A nanobody against ribosomal protein bL21

The surface that this nanobody covers on bL21, a protein of the bacterial large ribosomal subunit, is built from beta strands and their neighbouring loops. It mixes hydrophobic side chains with polar and charged ones. Every structure here is computed, and every effect on binding is a prediction rather than a measurement.

The target sequence is: MYAIIEAGGKQHRVTEGERLRIDLRKDLKKGDKVDFDRVLMVGGDNFKVGAPLVEGAVVNAVVTDMGKDGEGVRGEKIRVYKKIRRHGYEKNRGHRQRYTEVRIEKISG

The starting nanobody is: QVQLVESGGGLVQPGRSLRLSCAASGYTVEDYLNAWYRQAPGKQRELVASIFDEETIEYADSVKGRFTISRDNGKNTVYLQMNSLKPEDTAVYYCNVPLMDYWGQGTQVTVSS

In silico complex, binder last:
């Protein structure tokens, strides 16, 4: 059983017990419960696709890592190559996306 | 702005194949859940297939083993390969992006002798 969720403007395929990195949520601390209620699809034996959301579906998670001093977990440096290089390349120098890491506890729906 | 354009429908004999295309613009097919629906005359729209990625695909029971959903991310296009077509497959076929709630205009598939 899996779900497709929308979090932070991005779509994620998630399963119970997996770790997931979402865009940083500064309001959270390690151990906090997080519910994802923007469920687009619940896959498996009785799969459901939302229009746009699956009614009554929720994905429960727990924050596992907020990085040093709650500043978020650092990802790899991201370079936006060639498409914006001729007018915006300096703004990408040294950028690191910061994340909140969670563990998926339960998919209901 | 998002646009979805279906093509590839037509009149075919039972047992034949058709390939439907959904050309998308205004979003990146690779990043989103995409789906095909169909609506027969006097019936409600029904889900035919969905794709999130090549490992995350679902089919309605009525089309399993006969239809294949796929995508070409380079062309930003979603496909529905329909094999072993039956008269019961006669419908207008629509592509859809659930997160955005956008629908194409539809393409008619008619399976008849």
């Amino acid at each position: 059983m899996y779900a497709i969720i929308e979090a932070g403007g991005k779509q994620h395929r998630v399963t119970e017990g997996e770790r997931l990195r979402i865009d940083l949520r500064k309001d959270l601390k390690k151990g906090d419960k997080v519910d994802f209620d923007r469920v687009l699809m619940v896959g498996g034996d009785n799969f459901k696709v939302g229009a746009p959301l699956v009614e009554g579906a929720v994905v429960n998670a727990v924050v596992t890592d907020m990085g040093k001093d709650g500043e978020g977990v650092r990802g790899e440096k991201i370079r936006v190559y060639k498409k914006i290089r001729r007018h915006g390349y300096e703004k990408n120098r040294g950028h690191r996306q910061r994340y909140t890491e969670v563990r998926i506890e339960k998919i209901s729906g | 702005q998002v646009q979805l354009v279906e093509s590839g429908g037509g009149l075919v004999q039972p047992g034949r194949s058709l390939r439907l295309s959904c050309a998308a613009s205004g979003y990146t097919v690779e990043d989103y859940l995409n789906a095909w629906y169909r609506q027969a005359p006097g019936k409600q729209r029904e889900l035919v297939a969905s794709i999130f990625d090549e490992e995350t695909i679902e089919y309605a029971d009525s089309v399993k083993g006969r239809f294949t959903i796929s995508r070409d991310n380079g062309k930003n296009t979603v496909y529905l390969q329909m094999n072993s077509l039956k008269p019961e497959d006669t419908a207008v076929y629509y592509c859809n992006v659930p997160l955005m709630d956008y629908w194409g205009q539809g393409t008619q598939v008619t399976v008849s002798s």

Residues are numbered sequentially along each chain, not by an antibody numbering scheme. Changes are always in the binder, and each variant is made from and compared with the working design, the best one so far.

F52I, in CDR2, is predicted to weaken binding greatly. The phenylalanine lies against four target residues, I4, Q11, H12 and R13, whereas with isoleucine the complex cannot be modelled with confidence. Isoleucine is also hydrophobic, but a shorter, branched side chain probably cannot cover the same area as a flat ring.

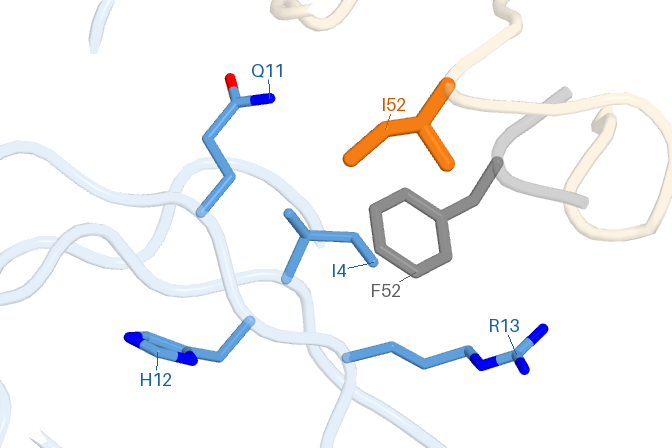
F52I beside target I4, Q11, H12 and R13, with the old side chain gray, the new one orange and the target's residues blue. Throughout, dashed lines are the polar contacts of just the one model drawn; the text goes by what most predictions agree on, which may be fewer bonds.

T56P, also in CDR2, brings a large predicted weakening of binding. Threonine touches the target's Y2 and R13 and forms a hydrogen bond with R13. The proline variant yields no reliable model of the complex. Proline has no hydroxyl and restricts the backbone, and either property could disturb this contact.

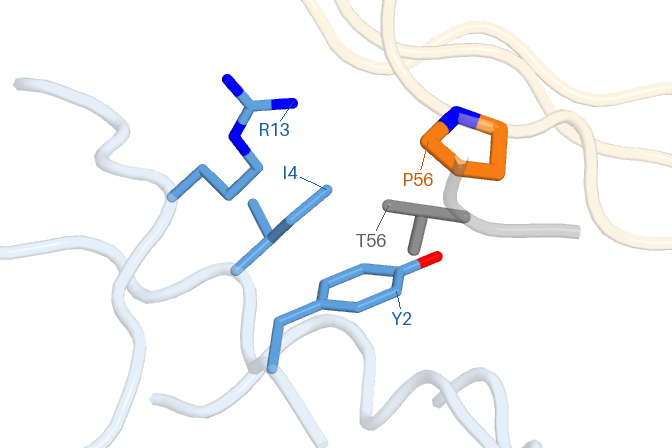
T56P with target Y2, I4 and R13.

P98Y, in CDR3, leaves predicted binding about the same. Proline touches only V49 of the target, while tyrosine also reaches L40 and P52 and makes a backbone hydrogen bond to Q11. Binder L33 and L99 gain contacts too, but binder E58 loses its hydrogen bond to the backbone of target G44. The gains and the loss may offset each other, and proline stays.

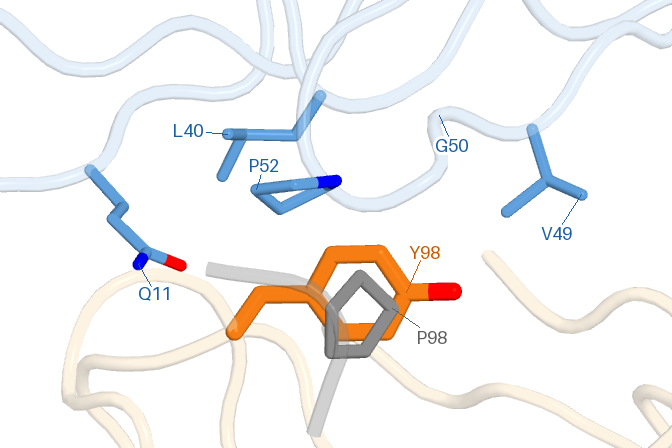
P98Y with target Q11, L40, V49, G50 and P52.

D31N, in CDR1, is predicted to strengthen binding. Both residues merely graze the target's Q11, so the contacts do not explain the result. The change removes a negative charge while keeping nearly the same shape. N31 enters the working design.

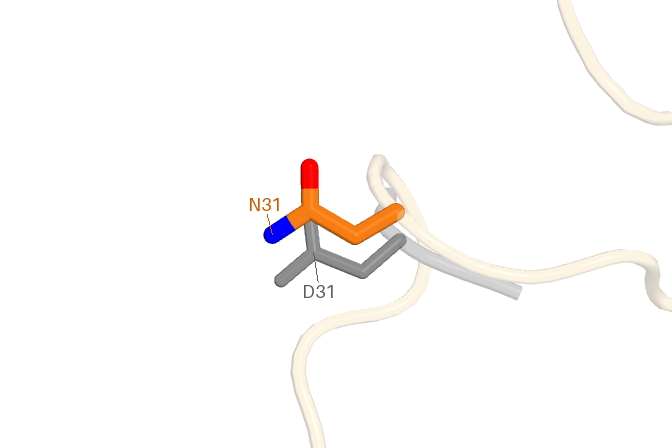
D31N, with no target residue close enough to be drawn.

With L99A, in CDR3, predicted binding strengthens. Leucine touches the target's E6, Q11 and L40. Alanine keeps only L40 of these but makes a backbone hydrogen bond to target R38, and binder D101 now meets target P52. A smaller side chain may let the loop settle differently against the surface. A99 is carried forward.

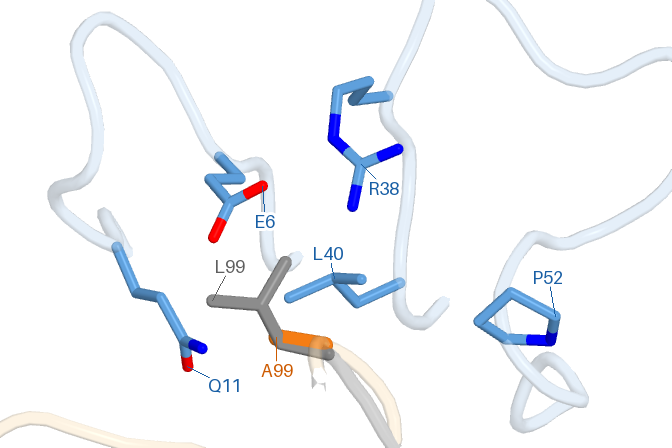
L99A with target E6, Q11, R38, L40 and P52.

Y32A, in CDR1, makes no appreciable difference to predicted binding. The tyrosine rests against the target's Q11, which alanine hardly reaches, and binder Y27 gains a hydrogen bond to that glutamine. The ring appears dispensable, although the new bond could be masking its loss. The working design keeps Y32.

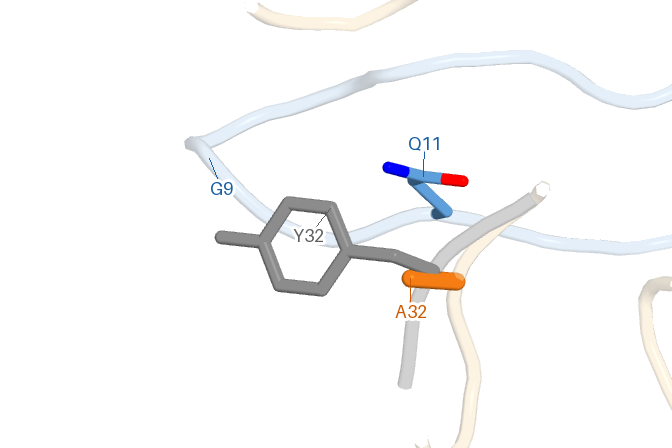
Y32A with target G9 and Q11.

L33N, one position along CDR1, is predicted to weaken binding sharply. Leucine makes a backbone hydrogen bond to the target's Q11 and sits against L40 and M41. With asparagine, no trustworthy placement of the binder emerges. The two side chains are similar in size, but a polar amide is likely a poor partner for these hydrophobic neighbours.

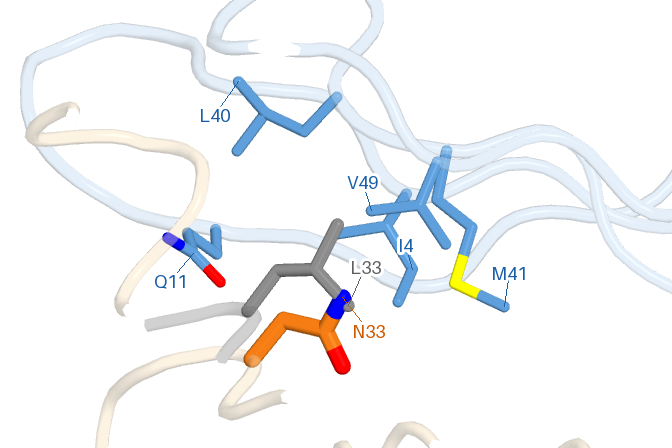
L33N with target I4, Q11, L40, M41 and V49.

Y32S leaves predicted binding essentially unchanged. Serine gives up most of the tyrosine's contact with target Q11, and this time no new bond appears elsewhere. That supports the inference that the ring contributes little. The change is not kept.

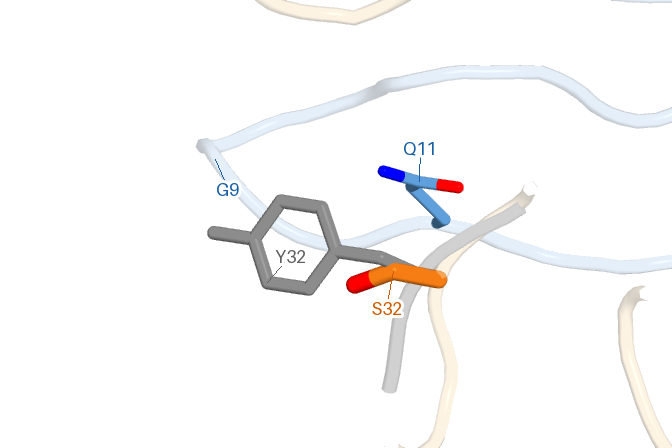
Y32S with target G9 and Q11.

For L33I, the prediction is much weaker binding. Isoleucine keeps the backbone hydrogen bond to target Q11 and the contacts with L40 and M41, and it adds I4. Elsewhere, binder P98 gains contact with target V49, while binder D101 loses target P52. These small shifts do not explain so large a drop. Taken with the asparagine result, it suggests that the site needs leucine's shape as well as its hydrophobicity, since isoleucine branches closer to the backbone.

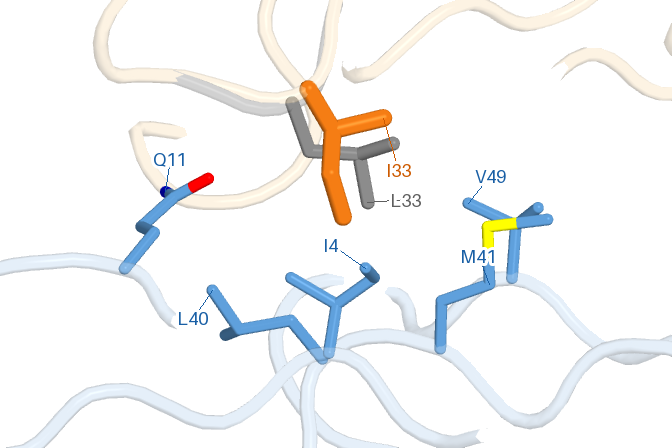
L33I with target I4, Q11, L40, M41 and V49.

N34H in CDR1 and D101N in CDR3, made together, are predicted to strengthen binding. Position 34 has no consistent contact with the target before or after, and position 101 touches target P52 either way. Removing a charge beside a nonpolar proline might help, as might an indirect effect of the histidine, but neither change is tested alone. Both join the working design.

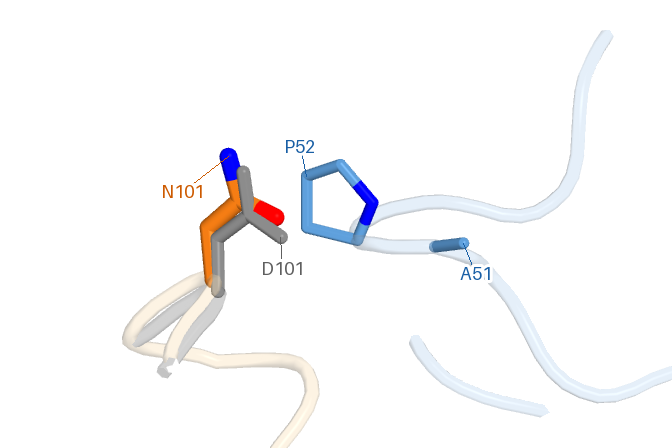
D101N with target A51 and P52.

E58L, in CDR2, is predicted to weaken binding. Glutamate lies against the target's M41 and F47 and forms hydrogen bonds with Y2 and the backbone of G44. Leucine preserves the two hydrophobic contacts but can make neither side-chain bond, and binder S50 also loses touch with target M41. Glutamate probably suits this site because its carbon stem covers nonpolar surface while its tip finds polar partners.

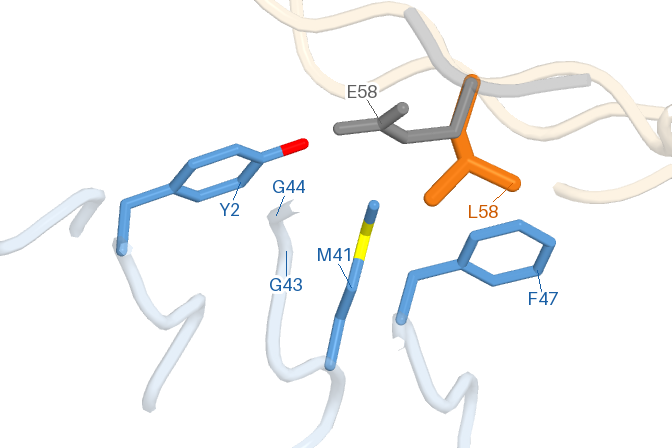
E58L with target Y2, M41, G43, G44 and F47.

Predicted binding holds steady with E55S, in CDR2. Neither glutamate nor serine makes a lasting contact with the target, so there is little to gain or lose. Removing a negative charge is evidently not enough to help at every position, and E55 remains.

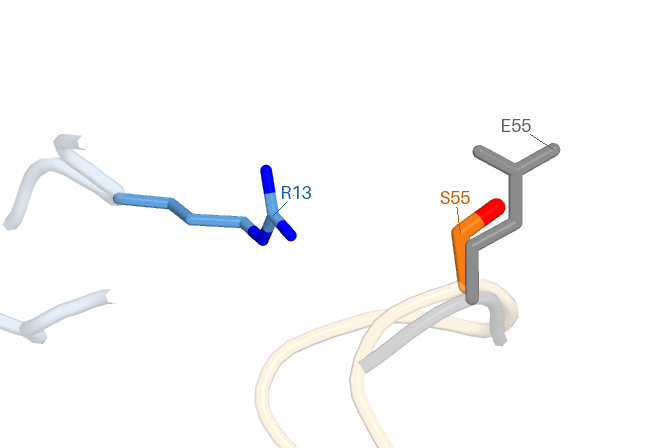
E55S with target R13.

T56I in CDR2, combined with N101F in CDR3, is predicted to weaken binding severely. Isoleucine still touches the target's Y2 and R13 but lacks threonine's hydrogen bond to R13. Phenylalanine touches target P52, as asparagine does. The missing bond is a plausible cause and would fit the T56P result, but the bulky ring at 101 could also be responsible. Neither change is kept.

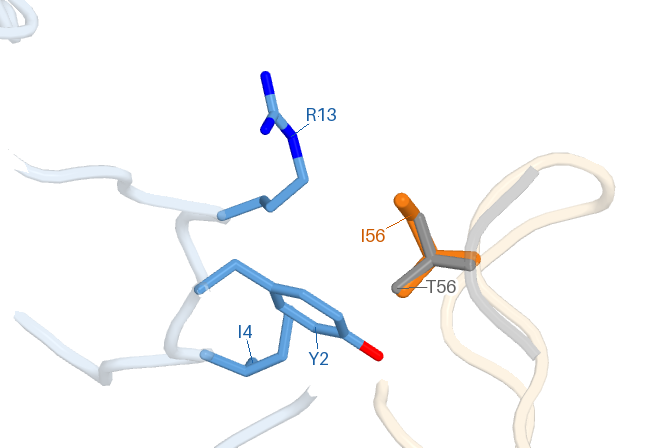
T56I with target Y2, I4 and R13.

N31D, which restores the starting residue, has no clear effect on predicted binding. Either side chain only brushes target Q11. The earlier predicted gain from asparagine may therefore depend on the rest of the sequence, or may be less dependable than it first seemed. The working design retains N31.

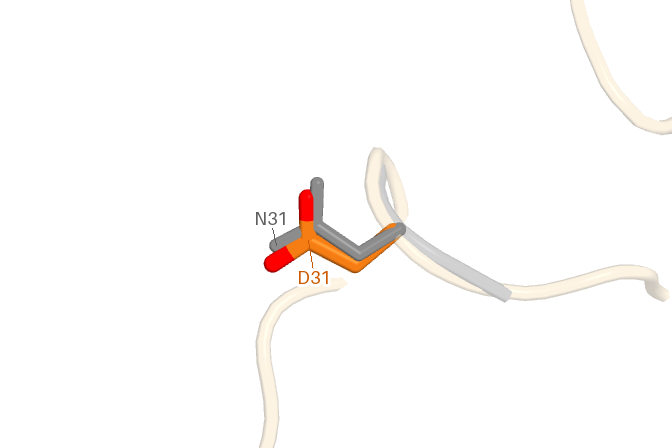
N31D, with no target residue close enough to be drawn.

Y32H is predicted to neither strengthen nor weaken binding appreciably. Histidine's smaller ring keeps the contact that tyrosine makes with target Q11. Since alanine and serine fare similarly without a ring, this position seems broadly tolerant. Y32 stays.

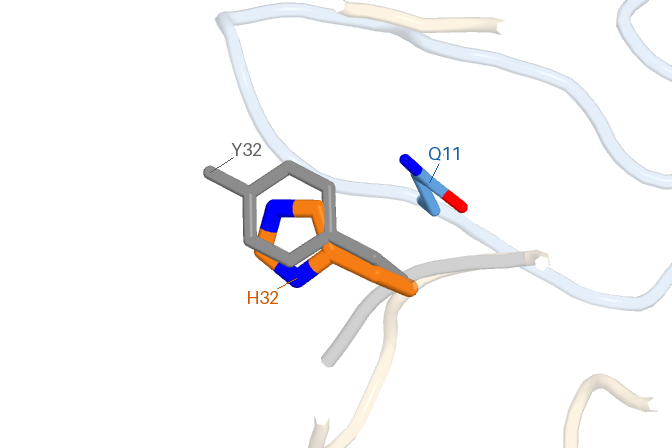
Y32H with target Q11.

F52R is predicted to weaken binding. Arginine touches the target's I4 and forms a hydrogen bond with Q11, but loses the phenylalanine's contacts with H12 and R13. It also brings a positive charge near R13, which may be unfavorable. As with isoleucine, the likely shortfall is the broad coverage of the aromatic ring, so F52 is retained.

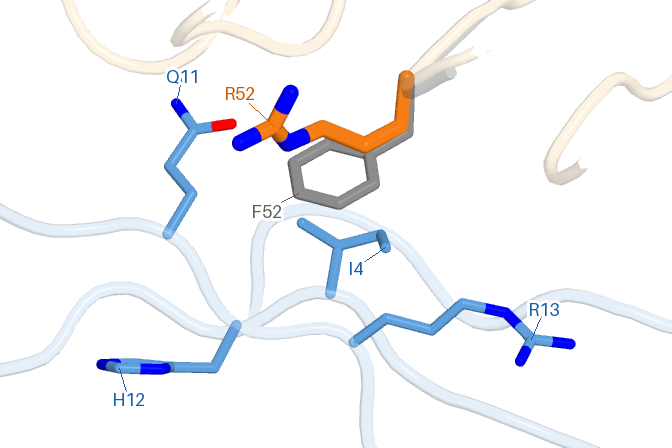
F52R with target I4, Q11, H12 and R13.

The best design overall carries D31N, N34H, L99A and D101N. It is predicted to bind much more strongly than the starting nanobody, and its interface is modelled with confidence.

Its sequence is: QVQLVESGGGLVQPGRSLRLSCAASGYTVENYLHAWYRQAPGKQRELVASIFDEETIEYADSVKGRFTISRDNGKNTVYLQMNSLKPEDTAVYYCNVPAMNYWGQGTQVTVSS

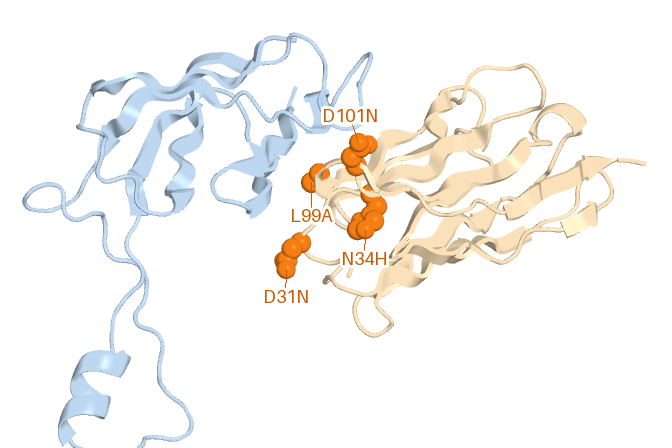
The whole final complex, with the target pale blue, the binder pale orange and the side chains that differ from the start as orange spheres.

The predictions favor a binder that preserves the CDR1 and CDR2 contacts with the target's strands. Binder position 33 calls for leucine against target L40 and M41, with a backbone hydrogen bond to Q11. Position 52 calls for phenylalanine across target I4, Q11, H12 and R13. Position 56 does best with threonine, which hydrogen bonds to target R13, and position 58 with glutamate, which bonds to target Y2 and G44. Binder L47 and S50 add contacts with target F47, V49 and M41, although neither is varied here.

In CDR3, the predictions favor a small residue at 99 beside target L40, even though the hydrogen bond to R38 does not persist in the final model. They also favor asparagine at 101 beside target P52, when paired with histidine at 34. Binder positions 32, 55 and 98 tolerate the substitutions tried, and the preference at 31 is uncertain. The changes to avoid are asparagine or isoleucine at 33, isoleucine or arginine at 52, proline at 56, leucine at 58, and the pairing of isoleucine at 56 with phenylalanine at 101. On this surface, the models favor a close match of shape and intact hydrogen bonds over simply adding hydrophobic contact.